Student: The target is the disulfide bond formation protein DsbA from Streptomyces: MSDTDPLPTVRPVLDVWCELQCPDCHQALDDLRALRARYGDRLEIRLRHFPLEKHKHAYAAAQAAEEAAEQGQAWPYVEAVLARTGELAERGEKLLVEVAGELGLDAEEVDTALIDGRHMLIVDADQAEGKAMGVTGTPTYVIDGVRLDGGKSQEGLRERVEEIADRLLAG

The starting antibody Fv is: VH: QVQLVQSGAEVKKPGASVKVSCKASGYKFTKNLIHWVRQAPGQRPEWMGWIYPKDSVTKYSQKFQDRVNLTRDTSASTVFMELINLRFEDTAIYYCIRMSRDNPWGQGTLVTVSS VL: EIVLTQSPLSLPVTLGQPASISCRSSQDLMYGGSLTYLNWFQQRPGQSPRRLIYKVDMLSSGVPDRFSGSGSGTDFTLRISRVEAEDIGVYYCMQNANPLRTFGQGTRLEIK

Backbone model:
């Protein structure tokens, strides 16, 4: 083994455990946008599905987000649905398909994915992993193994994420 | 208008393999999953797996995962199901399916395994 | 593996009368507190199956509204409000609440 290999540059990963019917996840979008603006590609921000049982359409919305990701527009889809959590609660899957169409996605494919359940395993695997890590609500952030719960105010939460990300990027 | 047209019937010996084609028309081939289901005489259908023609990603039934291979040829708008190491119980009609609101099935391909 | 058990396995009916077919699942098929992936298929003699109902009660495109579905948890029903000659065939329930997808054993609907 070569002793001269440099240590790999650490690219921090922020996992955001969320679901698309959750108003608190909608509030988190401002911080996520700020993090993306600050770090660009140096911080990977990943959506991790955690549909809450109390939110009737969260599971279907998670599947629709996976189909949007398959079509290359994961975050635009997530943000668009989160801006309309009240409509999602009322209209369910009709809204999920409509938002796909508004974004220029293949809305028929989103509808089909919701019918055939093709993304259920991905959603279930995320939810199981979140439960194993102690996630009990959304949003929950995990970076460098540190779990940070979303609170009433999310300003301090973003600062905590930034502290950890800066430490990892410095080496 | 959406059509799935399958290759013709086949007779095979135990231990051989079969490759059934399914040509899609009437929609953009790289969309929708194509599922494969078989039905032995007098039996319930059995799901075998699906392929996403966009990127060739597949998912297989546990029963068939070691013997089935799903592929596609985008230029011919065609998916293929290959089943290897055939046994007598593999005698069945094999169907390809587009799972959408209108849910079209291919016409079926009878595969007979006999010695 | 989720096992689906249909009853009856054979159902003779009179034209114009209603018919009902039951499907019982070995496991609760509800996901996310409300979502249930239970489907009904019809196979006419000599034809491939076609889907009638998805997600318990959603009518597939082109299917007459004399067909309906109901149920929750482990117990589901397909109903035909007025049987027509074209309804002869075998009916299967199918679940896709997990990716292994399984079918019931079928119910043969025949005219008396």
């Amino acid at each position: 083994m070569s002793d001269t290999d440099p240590l790999p540059t650490v690219r921090p990963v922020l996992d955001v455990w969320c679901e698309l019917q959750c108003p608190d996840c909608h509030q988190a979008l401002d911080d996520l946008r700020a993090l993306r603006a600050r770090y660009g590609d140096r911080l990977e921000i990943r959506l991790r599905h955690f549909p809450l049982e109390k939110h009737k359409h969260a599971y279907a919305a998670a599947q629709a987000a996976e189909e949007a990701a398959e079509q290359g527009q994961a975050w635009p889809y997530v943000e668009a649905v989160l801006a309309r959590t009240g409509e999602l609660a009322e209209r369910g899957e009709k809204l999920l398909v409509e938002v796909a169409g508004e974004l220029g996605l293949d809305a028929e494919e989103v509808d089909t994915a919701l019918i055939d359940g093709r993304h259920m395993l991905i959603v279930d695997a995320d939810q199981a992993e979140g439960k194993a890590m102690g996630v009990t609500g959304t949003p929950t952030y995990v970076i460098d193994g540190v779990r940070l719960d979303g609170g009433k105010s999310q300003e301090g939460l973003r600062e905590r994420v930034e502290e950890i990300a800066d430490r990892l990027l410095a080496g | 208008q959406v059509q799935l047209v399958q290759s013709g019937a086949e007779v095979k010996k135990p231990g051989a393999s079969v490759k059934v084609s399914c040509k899609a028309s009437g929609y953009k081939f790289t969309k929708n999953l194509i599922h494969w289901v078989r039905q032995a005489p007098g039996q319930r259908p059995e799901w075998m797996g699906w392929i996403y023609p966009k990127d060739s990603v597949t998912k297989y039934s546990q029963k068939f995962q070691d013997r089935v291979n799903l592929t596609r040829d985008t230029s011919a708008s065609t998916v293929f199901m290959e089943l290897i190491n055939l046994r007598f119980e593999d005698t069945a009609i094999y169907y390809c399916i587009r799972m959408s609101r209108d849910n079209p099935w291919g016409q079926g391909t009878l595969v007979t395994v006999s010695s | 593996e989720i096992v689906l058990t249909q009853s009856p396995l054979s159902l003779p009916v009179t034209l114009g009368q209603p018919a009902s077919i039951s499907c019982r699942s070995s496991q609760d098929l509800m996901y996310g507190g409300s979502l249930t992936y239970l489907n009904w298929f019809q196979q006419r003699p000599g034809q491939s199956p076609r889907r009638l109902i998805y997600k318990v009660d959603m009518l597939s495109s082109g299917v007459p509204d004399r067909f309906s579905g109901s149920g929750s948890g482990t117990d589901f029903t397909l109903r035909i409000s007025r049987v027509e000659a074209e309804d002869i065939g075998v009916y299967y329930c199918m679940q896709n609440a997990n990716p292994l997808r399984t079918f019931g054993q079928g119910t043969r609907l025949e005219i008396k």

How does it sit?

Tutor: The structures here are models, so every effect on binding is a prediction rather than a measurement. Numbering is sequential along each chain. VL Tyr37, Tyr54, Lys55 and Asn96 gather around the target's helical Ile115. VH Lys31, Arg98 and Arg101 form salt bridges with target Asp106, Glu108 and Asp111, respectively, and VL Lys55 pairs with target Glu93.

Student: Does VH Lys54 to Tyr, in CDR-H2, impair binding?

Tutor: Yes, predicted binding is severely impaired. Lysine hydrogen-bonds to the backbone of target Glu70, which tyrosine only grazes, and the VH Arg98 salt bridge also disappears. A flexible, positive donor probably suits this acidic spot better than a ring.

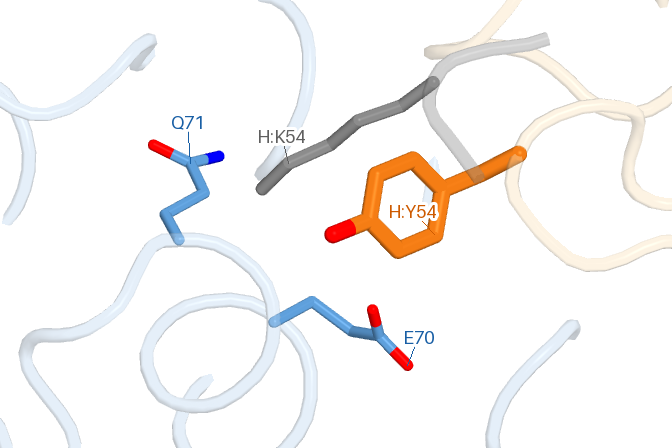
VH Lys54 to Tyr beside target Glu70 and Gln71, with the old side chain gray, the new one orange and target residues blue. Throughout, dashed lines are the polar contacts of just the one model drawn; the text goes by what most predictions agree on, which may be fewer bonds.

Student: Should I expect VH Leu33 to Val with VL Tyr54 to Ser to boost binding?

Tutor: No, expect a steep decline. The leucine rests against target Arg118 and the framework tyrosine against target Ile115. Smaller side chains may lose that packing, but the mutant cannot be placed reliably enough to tell.

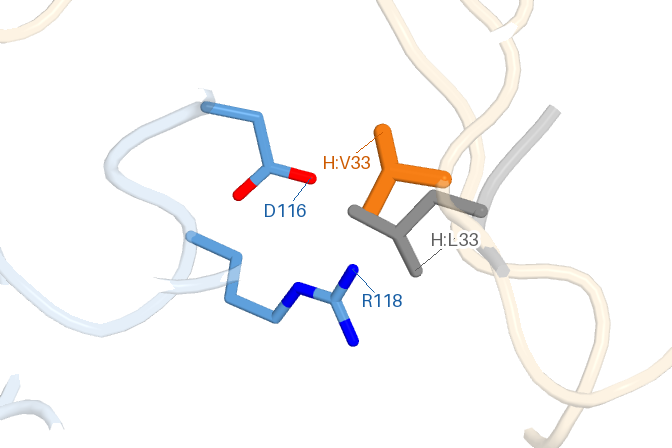
VH Leu33 to Val near target Asp116 and Arg118.

Student: Good or bad for binding: VH Arg98 to Phe, with VL Ser34 to Gly, Tyr54 to Lys and Ala97 to Met?

Tutor: Very bad, by prediction, and no dependable arrangement emerges. Originally, the arginine pairs with target Glu108, the serine bonds to target Lys56's backbone, the tyrosine covers target Ile115, and the alanine skims target Met120. Any of these substitutions could be responsible.

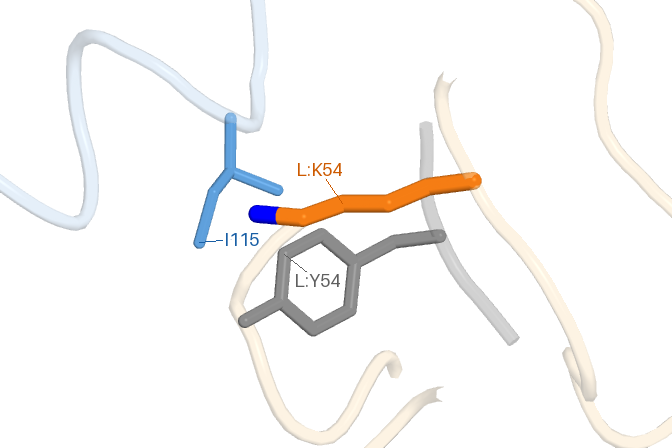
VL Tyr54 to Lys beside target Ile115.

Student: Sort VL Thr36 to Asn into one of three bins: stronger binder, weaker binder, or no change.

Tutor: Weaker binder, as modelled. Neither side chain makes a lasting target contact from this CDR-L1 position. Nearby, VL Ser34 loses its bond to target Lys56 and VL Tyr31 leaves target Met120, although VH gains some contacts. Threonine may help shape the loop.

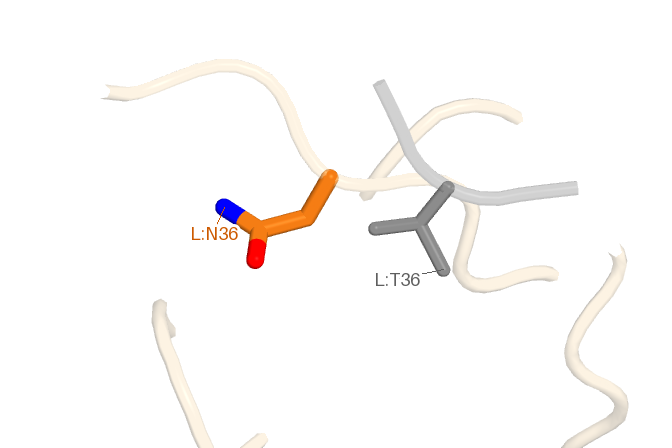
VL Thr36 to Asn, with no target residue close enough to draw.

Student: So if I introduce VL Arg101 to Asn, in CDR-L3, does binding go down?

Tutor: No, predicted binding holds about steady. The hydrogen bond to target Asp116's backbone goes, but new VH packing on target Glu109, Thr112 and Asp116 may compensate. The starting design remains the baseline.

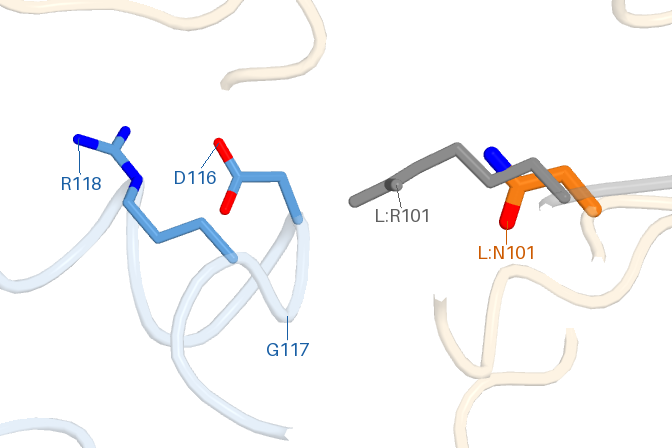
VL Arg101 to Asn near target Asp116, Gly117 and Arg118.

Student: Does VH Tyr52 to Arg, with VL Tyr31 to Asp, Tyr37 to Ala and Tyr54 to Phe, leave affinity intact?

Tutor: Yes, computed affinity is roughly intact. The tyrosines' packing on target Glu70, Tyr59, Met120 and Ile115 fades, as do VL Tyr37's hydrogen bonds to target Gln63 and Leu114. The Fv shifts and gains packing on target Glu109 and Asp116, which hardly explains such tolerance. These substitutions are not kept.

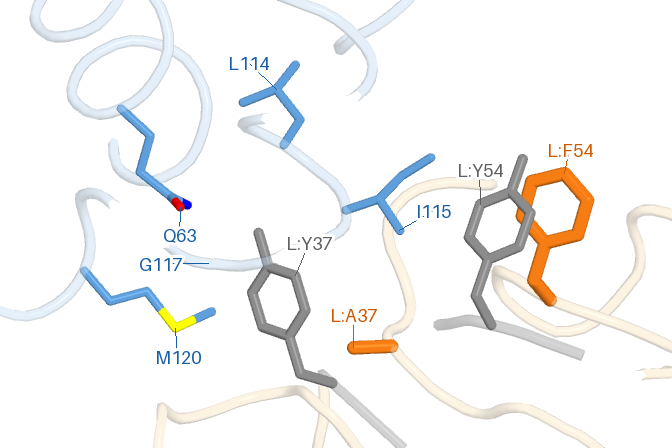
VL Tyr37 to Ala and Tyr54 to Phe near target Gln63, Leu114, Ile115 and Met120.

Student: Does VH Met99 to Leu with VL Tyr37 to Trp impair binding?

Tutor: Yes, a large loss is predicted, with no trustworthy placement. The methionine only brushes the target, whereas the tyrosine fits among target Gln63, Leu114, Ile115 and Met120. Tryptophan may crowd a space that alanine would not, though its effect is not isolated.

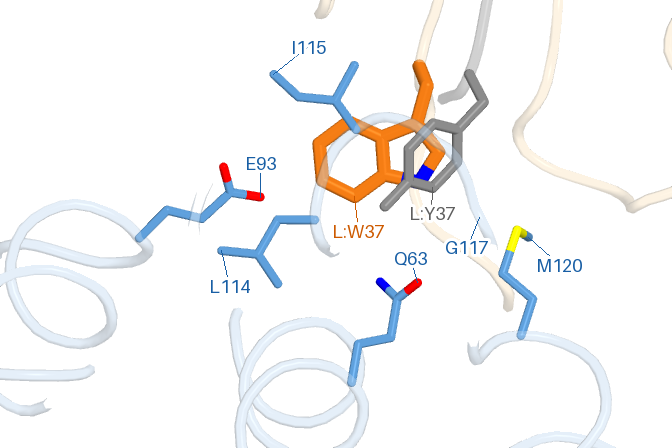
VL Tyr37 to Trp among target Gln63, Leu114, Ile115 and Met120.

Student: Should I expect a boost from VH Asn32 to Phe, with VL Gly32 to Ser, Leu35 to Ile and Pro99 to Gly?

Tutor: No, expect a sharp decline. In the baseline, the asparagine bonds to target Glu109, the glycine lies near target Lys56, and the leucine and proline meet target Tyr59 and Leu121. Altered loop shapes could disturb all this, but the mutant's position is too uncertain to say.

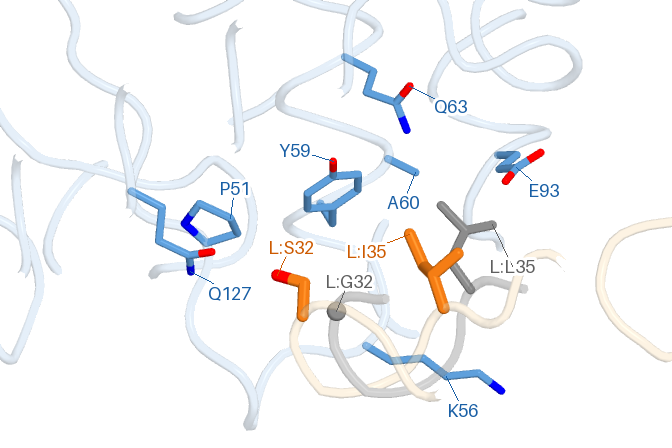
VL Gly32 to Ser and Leu35 to Ile near target Lys56, Tyr59 and Ala60.

Student: Good or bad for binding: VL Tyr31 to Ser with VL Asn96 to Ser?

Tutor: Bad, the prediction says. VL Ser31 still touches target Tyr59 but misses Met120, and VL Ser96 loses the bonds to the backbone of target Ile115 and Asp116. Serine may be too short at either position. VH contacts with target Glu70 also go.

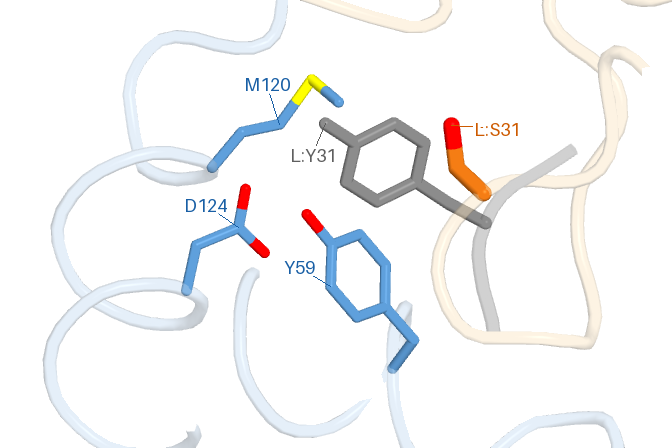
VL Tyr31 to Ser near target Tyr59, Met120 and Asp124.

Student: Which bin takes VL Leu35 to His: stronger, weaker, or no change?

Tutor: Much weaker, as computed. Histidine trades leucine's packing on target Tyr59 for hydrogen bonds to target Lys56 and Glu93 and contact with His57. Meanwhile, VL Tyr37 and VH Lys54 lose their bonds to the target backbone. The site seems to prefer a nonpolar side chain, despite the new hydrogen bonds.

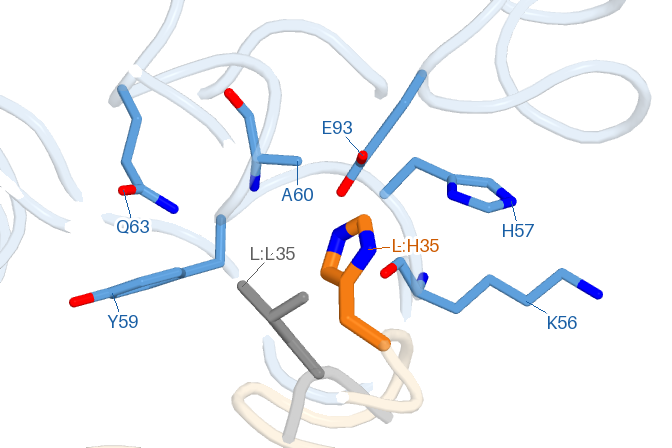
VL Leu35 to His among target Lys56, His57, Tyr59 and Glu93.

Student: So if I introduce VH Lys31 to Asp, with VL Leu35 to Phe, Tyr54 to Gln and Lys55 to Arg, does binding go down?

Tutor: Yes, predicted binding drops heavily, and no convincing complex forms. Aspartate could repel target Asp106, the lysine's former partner. The VL substitutions also alter residues touching target Tyr59, Ile115 and Glu93, so the cause stays open.

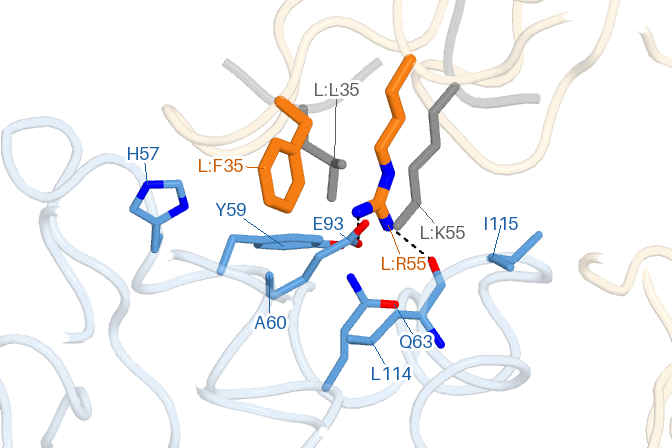
VL Leu35 to Phe and Lys55 to Arg near target Tyr59, Glu93 and Ile115.

Student: Do VH Met99 to Glu and Ser100 to Gly, with VL Tyr31 to Lys and Gly32 to Lys, leave affinity intact?

Tutor: No, predicted affinity actually increases. VL Lys31 preserves the packing on target Tyr59 and Met120 and adds a salt bridge to target Asp124, as a long carbon chain with a charged tip can. VL Lys32 reaches target Gln127, though near the like-charged Lys131. VH Glu99 settles against target Asp116, VH Gly100 stays peripheral, and bonds to target Glu108 and Glu109 are lost. The new bridge plausibly helps, but it is not tested alone. This mutant becomes the baseline.

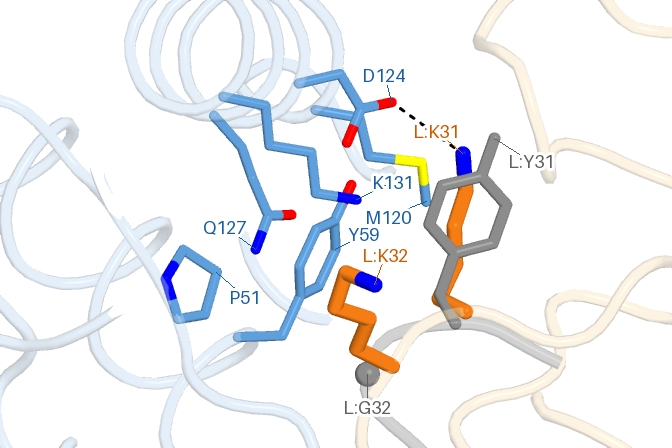
VL Tyr31 to Lys and Gly32 to Lys near target Tyr59, Met120, Asp124, Gln127 and Lys131.

Student: Does VH Asn32 to His with VL Tyr54 to Phe impair binding?

Tutor: No, it improves modelled binding. Histidine lies against target Thr112, replacing asparagine's hydrogen bonds to target Glu109 and Thr112. Phenylalanine still covers target Ile115, suggesting the hydroxyl is dispensable. VH Lys31 gains a backbone bond to target Arg118 but loses a bridge to Glu108, and VH Glu99 loses its packing. These trades do not clearly explain the gain. Both substitutions are kept.

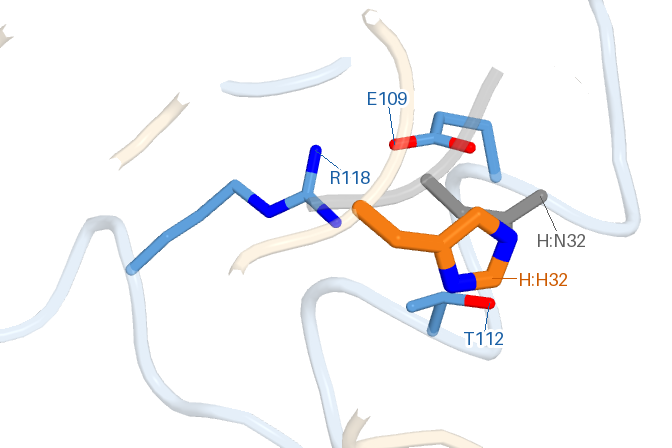
VH Asn32 to His near target Glu109, Thr112 and Arg118.

Student: Should I expect VL Met30 to Asp, in CDR-L1, to boost binding?

Tutor: Yes, a boost is predicted, and it joins the baseline. Neither residue steadily touches the target, so contacts give no explanation. Aspartate might influence how the neighboring lysines sit.

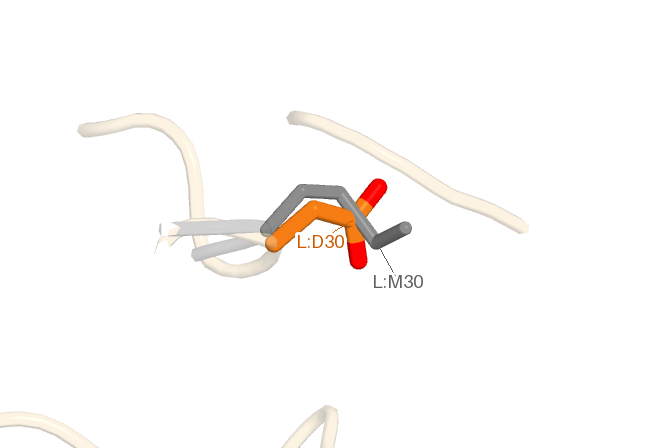
VL Met30 to Asp, with no target residue near enough to show.

Student: Good or bad for binding: VH Lys59 to Tyr with VL Pro99 to Trp?

Tutor: Neither good nor bad, by prediction. Both positions lean on target Leu121 before and after, so the larger rings apparently add little. The baseline stays.

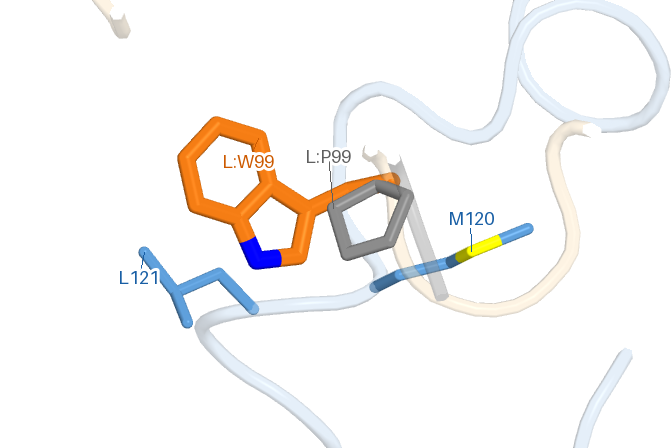
VL Pro99 to Trp beside target Met120 and Leu121.

Student: Which design comes out best?

Tutor: The one carrying VH His32, Glu99 and Gly100 with VL Asp30, Lys31, Lys32 and Phe54. Its interface is confidently modelled, and it is predicted to bind far better than the start: VH: QVQLVQSGAEVKKPGASVKVSCKASGYKFTKHLIHWVRQAPGQRPEWMGWIYPKDSVTKYSQKFQDRVNLTRDTSASTVFMELINLRFEDTAIYYCIREGRDNPWGQGTLVTVSS VL: EIVLTQSPLSLPVTLGQPASISCRSSQDLDKKGSLTYLNWFQQRPGQSPRRLIFKVDMLSSGVPDRFSGSGSGTDFTLRISRVEAEDIGVYYCMQNANPLRTFGQGTRLEIK

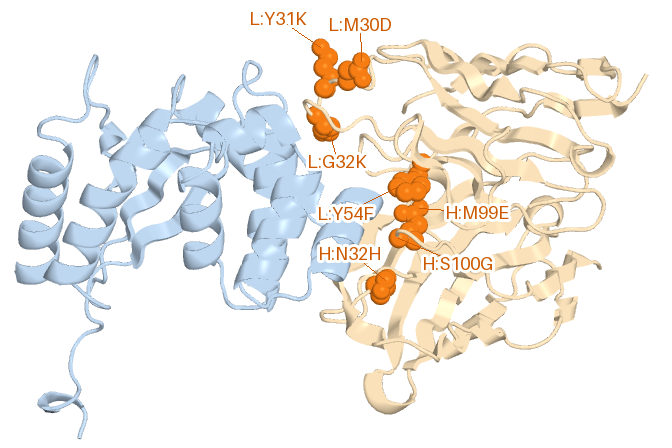
The whole final complex, with the target pale blue, the binder pale orange and side chains that differ from the start as orange spheres.

Student: What does this target want from a binder?

Tutor: The predictions favor positive side chains facing its acids: VH Lys31, Lys54 and Arg101 at target Asp106, Glu70 and Asp111, and VL Lys55 at target Glu93. They also favor a CDR-L1 lysine lying across target Tyr59 and Met120 to reach Asp124. In the final model, VL Lys32 takes that role over from VL Lys31.

Around target Ile115, they favor an aromatic ring at VL 54 and hydrogen bonds to the target backbone from VL Asn96 and Tyr37, although one shifted mutant manages without that tyrosine. They also favor keeping VL Leu35 and Thr36, and placing aspartate at VL 30.

The clearest things to avoid are tyrosine at VH 54, histidine at VL 35 and asparagine at VL 36. Tryptophan at VL 37 and nonaromatic residues at VL 54 also look risky, though they appear only alongside other substitutions.